# Designing an antibody Fv against an Enterocloster DUF3791 protein

A phenylalanine set among the glutamates of a helix is the most distinctive residue at this site on a DUF3791 domain-containing protein from an unclassified Enterocloster. A tyrosine lies about two turns earlier, and a neighbouring loop mixes hydrophobic and polar side chains.

Target sequence, possibly one domain of the protein: MKRVNRFDSQSDFAAKKYAWIIERFSKKKNLSFDEALKFFYCSALYPLLCEGVSDLHCMSDEYLTEELIFEYEET

Starting antibody Fv: VH: EVQLQESGPGLVKPSQSLSLTCTVTGYQIAPRFPWNWLRQLPGNKLEWMGYIFYDDSTYYNPSLKRRISITRDTSKNQFFLQLNSVTTEDTATYYCARYVIYYGWGLYYWGQGTSVTVSS VL: DIQMTQTTSSLSASLGDRVTISCRASQDARKIVNWYQQKPDGTVKLLIYYASNQASGVPSRFSGSGSGTDYSLTISNLDQDDIATYFCQQLYRFRITFGGGTKLEIK

Co-folded model of the target and the binder:
Amino acid sequence: MKRVNRFDSQSDFAAKKYAWIIERFSKKKNLSFDEALKFFYCSALYPLLCEGVSDLHCMSDEYLTEELIFEYEET
Amino acid sequence: EVQLQESGPGLVKPSQSLSLTCTVTGYQIAPRFPWNWLRQLPGNKLEWMGYIFYDDSTYYNPSLKRRISITRDTSKNQFFLQLNSVTTEDTATYYCARYVIYYGWGLYYWGQGTSVTVSS
Amino acid sequence: DIQMTQTTSSLSASLGDRVTISCRASQDARKIVNWYQQKPDGTVKLLIYYASNQASGVPSRFSGSGSGTDYSLTISNLDQDDIATYFCQQLYRFRITFGGGTKLEIK
Repeated sequence: MKRVNRFDSQSDFAAKKYAWIIERFSKKKNLSFDEALKFFYCSALYPLLCEGVSDLHCMSDEYLTEELIFEYEET
Repeated sequence: EVQLQESGPGLVKPSQSLSLTCTVTGYQIAPRFPWNWLRQLPGNKLEWMGYIFYDDSTYYNPSLKRRISITRDTSKNQFFLQLNSVTTEDTATYYCARYVIYYGWGLYYWGQGTSVTVSS
Repeated sequence: DIQMTQTTSSLSASLGDRVTISCRASQDARKIVNWYQQKPDGTVKLLIYYASNQASGVPSRFSGSGSGTDYSLTISNLDQDDIATYFCQQLYRFRITFGGGTKLEIK
């Protein structure tokens, strides 16, 4: 039985992680997906995730969504 | 507004266990934030003790040598500190707190602190 | 773990003065350094985060600076309300450590 490789798993993992955070954020704050997407990628949280500051990229989607909500409510 | 308040006995005898409660109002701890215990020892020594995380996993200061246990009760919106086998060196003011990534992992929410004396 | 050292344990100054409180990390803290004010009644407040940013509601006369291993908190135009103990703090691998504190008195 042969394996089928589709994608680089790290790249696919990050994209799925961000999508889950954006979707949860959108639902919790009653924002459109476009509004939530814009806020996430413009947030102070995003570059920390992208760079893996203090292993932040290893944290759960649920926790990171709550941190994003805190930022949203502060701004 | 989020508020934290410590409660528990102010006096504990040596060799017994110290148990404290942090009550959180204005926010539900069920969203699984890291909730911290800290203490201030004589001489202004502020010491982080540990926290409980979103999956009930715990992270403790190694200096407490497995004497510490942090637990929570989401139905009561509370989390708890237990410190076993206390000595007079555990006399301190105890704080509960929560850090926030937006503020640089700064402890943004603090309780008012509760004084605990360990003596015979 | 990164050790945080505040070599000055107490400091006296006059109203209106400018004071600087130093904190040294045992290794590069990458600007993940925060400053706290503890009032005499024991209440604690976050002042500065990421070395130089003011937390919400903090007066502009509080400022922070530093990089690498050397960090400082500057308080300008000292006011009676600034009588407090000041702590630096950092986080490394999910562990939090504090400096020893600097007690500020107004003479």

All structures and binding effects here are computed, and none is measured. Binder residues are marked HC (heavy chain) or LC (light chain) and numbered sequentially along each chain, without a standard antibody scheme. Unmarked residues belong to the target.

## 1. HC Y27T

HC Y27, in CDR-H1, only brushes target E66. The binder with HC Y27T is a predicted hit comparable to the starting design. Threonine makes no lasting contact with the target, and the indifference to losing the ring suggests that this peripheral contact contributes little. The mutation is not kept.

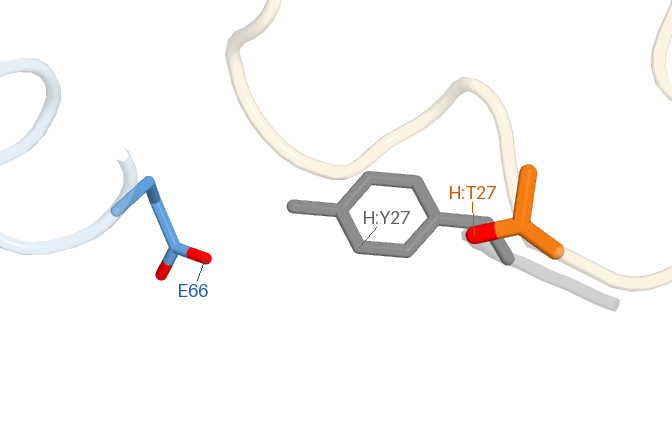
HC Y27T near target E66, with the old side chain in gray, the new one in orange and target residues in blue. These views use one predicted model apiece and draw its polar contacts as dashes; the text counts only contacts that most of the models share.

## 2. HC Y102V

HC Y102, in CDR-H3, lies against target A44, F70, E71 and E74. After HC Y102V, the binder is predicted to hold the target far more loosely than the starting design does. The variant cannot be placed reliably on the target. A short, branched valine probably cannot span the surface that the tyrosine covers, which includes the F70 ring and the flanks of the glutamates. Tyrosine stays.

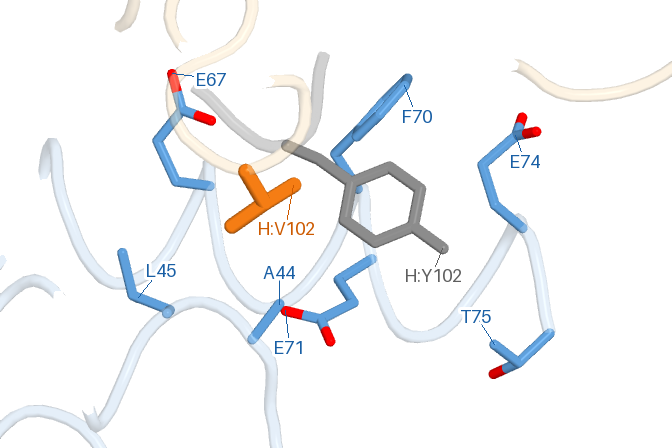
HC Y102V with target A44, L45, E67, F70, E71, E74 and T75.

## 3. LC S56A

LC S56, in CDR-L2, sits at the edge of the interface, just within reach of target E74. LC S56A leaves predicted binding about where it was. Alanine grazes E74 as serine did, so the hydroxyl appears to add little. The starting design remains the best so far.

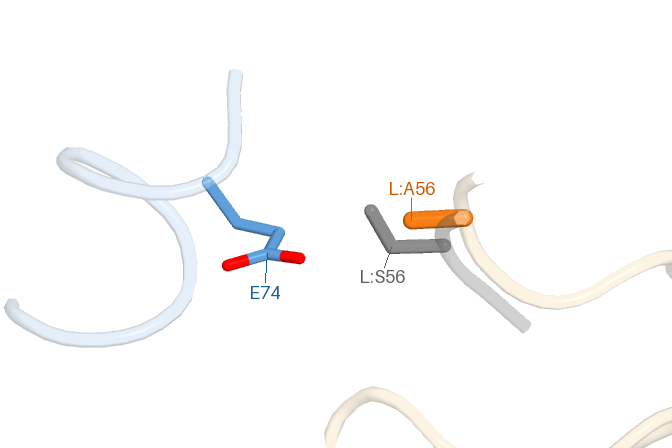
LC S56A beside target E74.

## 4. HC V100H/W105L

Both positions are in CDR-H3: HC V100 rests on target F70, and HC W105 covers target V53, S54 and L56. What HC V100H/W105L produces is weaker predicted binding. The variant's position on the target is uncertain. Histidine brings a larger, polar ring to a hydrophobic contact, while leucine offers less surface than tryptophan. Either could be responsible, and neither is kept.

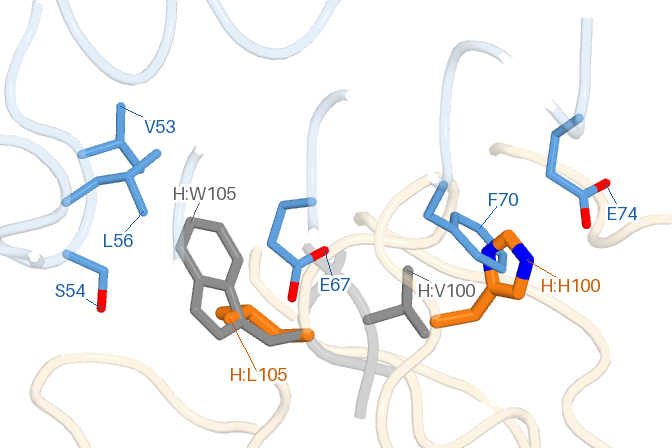
HC V100H/W105L laid onto the earlier design's pose, with target V53, S54, L56, E67, F70 and E74.

## 5. HC P34N

HC P34, in CDR-H1, sits against target Y63. The binder with HC P34N is a weaker predicted hit than the starting design. Asparagine forms a hydrogen bond to Y63, but this apparently does not make up for the proline, whose ring both offers a nonpolar face to the tyrosine and restrains the loop's backbone. The mutation is dropped.

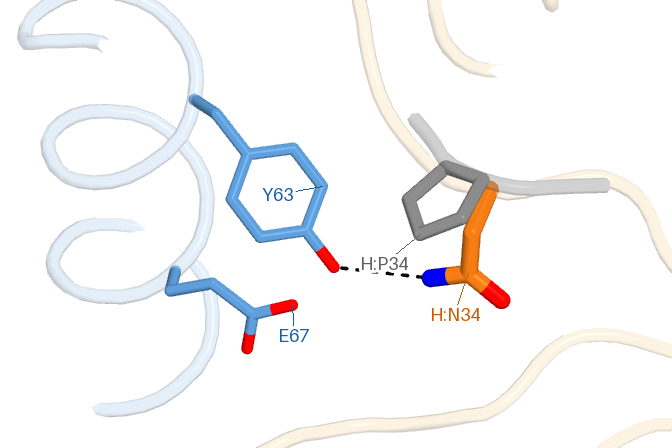
HC P34N with target Y63 and E67.

## 6. HC P34L

Here leucine, a larger nonpolar residue, replaces the proline next to target Y63. After HC P34L, the modelled grip on the target is much looser than that of the starting design. No dependable binding arrangement emerges. Hydrophobicity alone does not seem to be enough, which points to proline's compact shape or its backbone restraint. Proline stays.

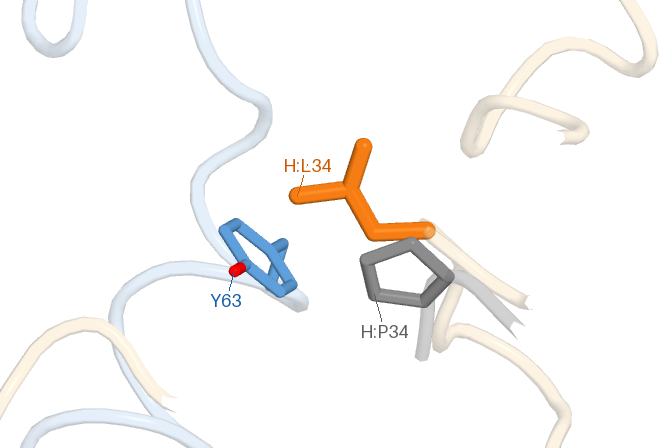
HC P34L beside target Y63.

## 7. HC P34S

Serine puts a small, polar side chain where HC P34 meets target Y63. HC P34S severely impairs predicted binding and is not kept. Again the complex cannot be modelled with confidence. Since a small residue fares as poorly as leucine, crowding is unlikely to be the whole explanation, and the proline ring itself probably matters.

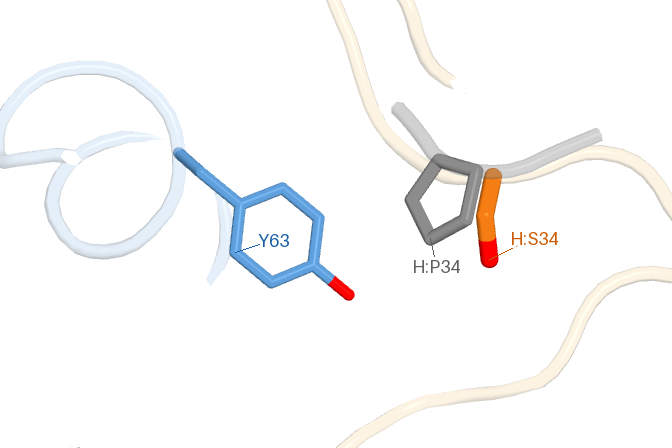
HC P34S beside target Y63.

## 8. HC P34Q/Y99E

This variant changes the proline against target Y63 along with HC Y99, a CDR-H3 residue in only marginal contact with that same tyrosine. HC P34Q/Y99E produces far weaker predicted binding. The binder has no well-defined placement. Losing the proline could be enough, and adding a negative charge near an acidic helix may also hurt, but the effects cannot be separated. The starting design is still the best so far.

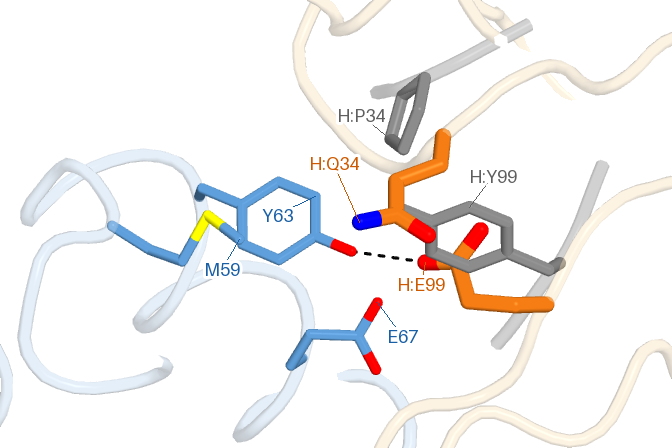
HC P34Q/Y99E with target M59, Y63 and E67.

## 9. LC A55F

LC A55, in CDR-L2, has no consistent contact with the target. The binder with LC A55F is a stronger predicted hit than the starting design and becomes the best design so far.

The phenylalanine makes no consistent target contact either, but the interface shifts elsewhere. Salt bridges appear from HC R32 to target E73 and from LC R30 to target E51, and LC R93 gains a backbone hydrogen bond with target S54. HC Y54 loses its contact with S60, and HC Y102 its contact with A44. The larger side chain may adjust how the loops or the two domains sit together, though the contacts do not establish this.

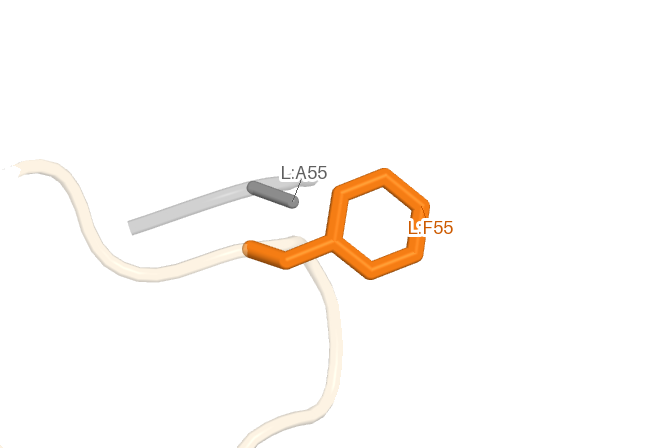
LC A55F, with no target residue close enough to be drawn.

## 10. HC F33L

In the design carrying LC A55F, HC F33 of CDR-H1 lies along target E66, E67 and F70. After HC F33L, the binder is expected to hold on about as tightly as the best design so far. Leucine keeps those contacts and also reaches Y63, suggesting that nonpolar bulk serves here without an aromatic ring. The mutation is not carried forward.

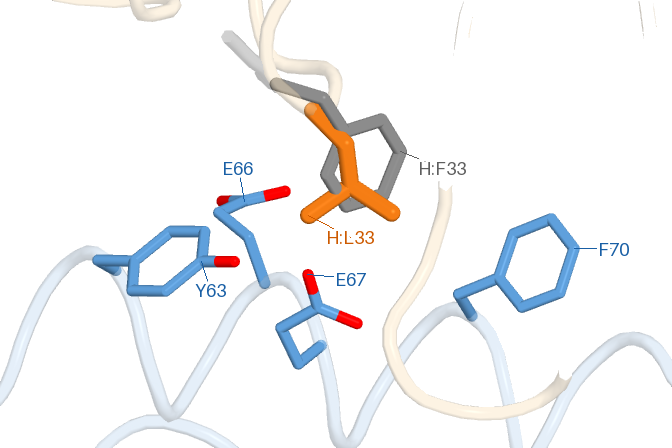
HC F33L with target Y63, E66, E67 and F70.

## 11. HC Y99M

HC Y99 makes only glancing contact with target Y63. HC Y99M greatly impairs predicted binding relative to the best design so far, and is dropped.

Methionine just grazes target E67. HC R32 gains contact with E66 as HC F33 loses it, and HC Y54 forms a hydrogen bond to S60. These small shifts do not explain so large a loss. The tyrosine may support the base of CDR-H3 from within the antibody.

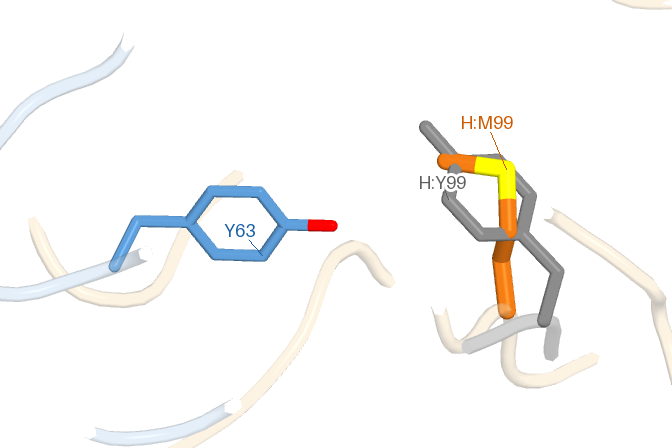
HC Y99M near target Y63.

## 12. LC R93S/F94S

In CDR-L3, LC R93 has a backbone hydrogen bond with target S54, and LC F94 leans on target D55 and M59. What LC R93S/F94S produces is tighter predicted binding, so both mutations join LC A55F in the best design so far.

LC S93 only skims S54 and D55, while LC S94 now makes a backbone hydrogen bond with S54. The salt bridge from LC R30 to E51 is lost. Small, polar residues may fit this polar part of the target loop better than bulky ones, although neither mutation can be credited alone.

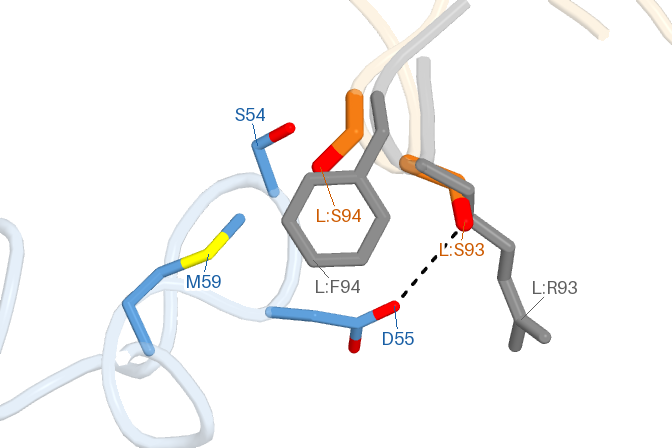
LC R93S/F94S with target S54, D55 and M59.

## 13. HC F53T/Y99L

HC F53, in CDR-H2, presses against target Y63, which HC Y99 lightly touches. The binder with HC F53T/Y99L is a far weaker predicted hit than the best design so far, and is set aside.

Neither new residue keeps a stable target contact, and HC Y108 loses contact with F70, although the salt bridge from LC R30 to E51 returns. Removing aromatic cover from Y63 is a plausible cause. However, replacing HC Y99 alone was already very costly with methionine, so the role of HC F53T remains unclear.

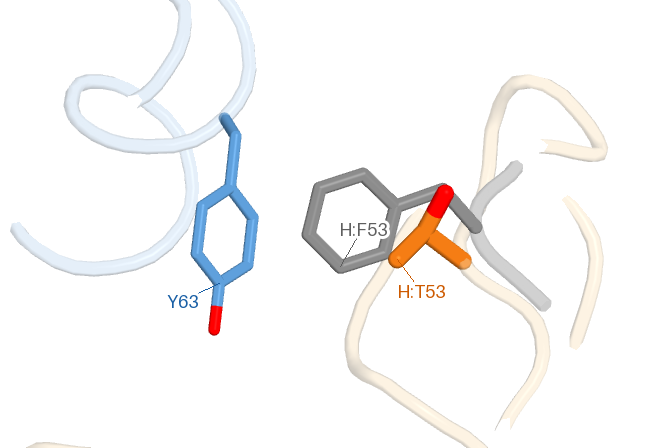
HC F53T beside target Y63.

## 14. HC W105L

In the best design so far, HC W105 spreads across target L48, V53 and L56. After HC W105L, the binder is predicted to hold on far more loosely. The variant has no trustworthy placement on the target. Leucine probably cannot cover this hydrophobic patch as the broad indole ring does. This mutation may also account for the loss in variant 4, though that variant had a different background. Tryptophan stays.

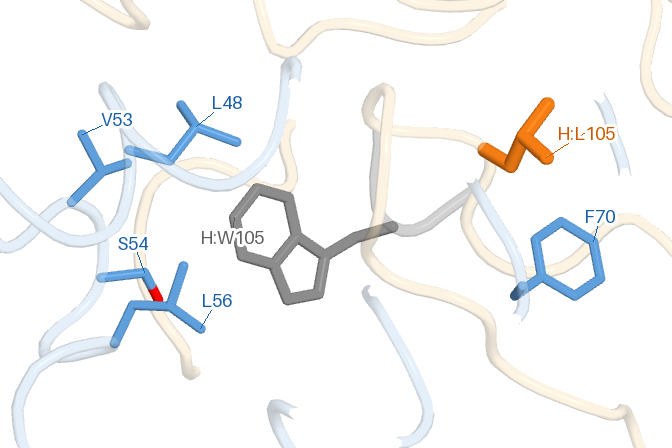
HC W105L laid onto the earlier design's pose, with target L48, V53, S54, L56 and F70.

## 15. LC L91A

LC L91, in CDR-L3, rests against target S54. LC L91A improves predicted binding over the best design so far and is kept.

Alanine makes a backbone hydrogen bond with S54. LC I32 and LC Y92 gain contact with V53, and LC R30 recovers its salt bridge with E51. Trimming the side chain probably lets the light chain settle closer to the target loop.

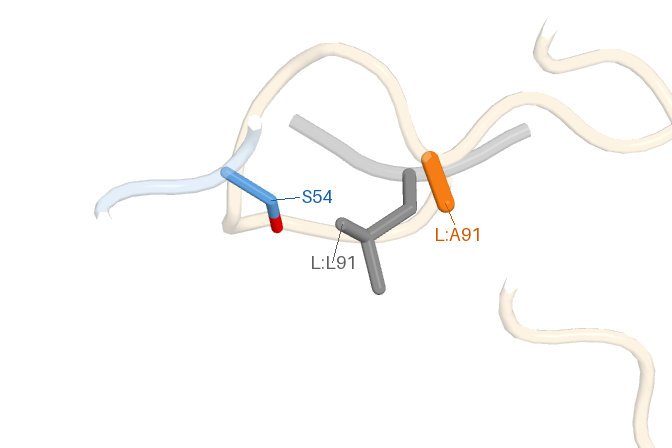
LC L91A beside target S54.

## The final design

The best design overall carries LC A55F/L91A/R93S/F94S and an unchanged heavy chain. It is predicted to bind far better than the starting design, with a confidently modelled interface.

Final sequence: VH: EVQLQESGPGLVKPSQSLSLTCTVTGYQIAPRFPWNWLRQLPGNKLEWMGYIFYDDSTYYNPSLKRRISITRDTSKNQFFLQLNSVTTEDTATYYCARYVIYYGWGLYYWGQGTSVTVSS VL: DIQMTQTTSSLSASLGDRVTISCRASQDARKIVNWYQQKPDGTVKLLIYYASNQFSGVPSRFSGSGSGTDYSLTISNLDQDDIATYFCQQAYSSRITFGGGTKLEIK

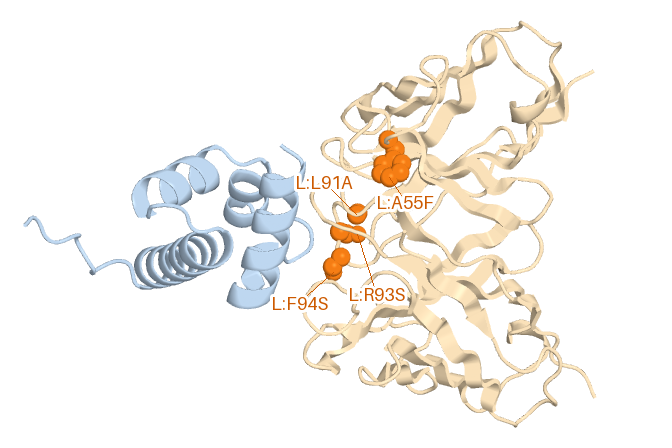
The final complex, with the target in pale blue, the binder in pale orange and the side chains that differ from the start as orange spheres.

## What this target wants

The predictions favor broad aromatic side chains in CDR-H3: HC Y102 over target F70, E71 and E74, and HC W105 over L48, V53 and L56. HC V100, HC I101 and HC Y103 complete this core, although none was varied alone. Around target Y63 they favor proline at HC 34, with HC F53 and HC Y54 alongside, while HC 33 accepts phenylalanine or leucine.

At the target's S54 and D55, the predictions favor small CDR-L3 residues and hydrogen bonding: alanine at LC 91 and the serine pair at LC 93 and 94. Phenylalanine at LC 55 appears to help indirectly. HC R32 and LC R30 pair with target E66 and E51 in the final model, but the E51 salt bridge does not consistently follow predicted binding.

The changes to avoid, on these predictions, are shrinking HC Y102 or HC W105, replacing HC P34, and treating HC Y99 as expendable because it makes so little contact with the target.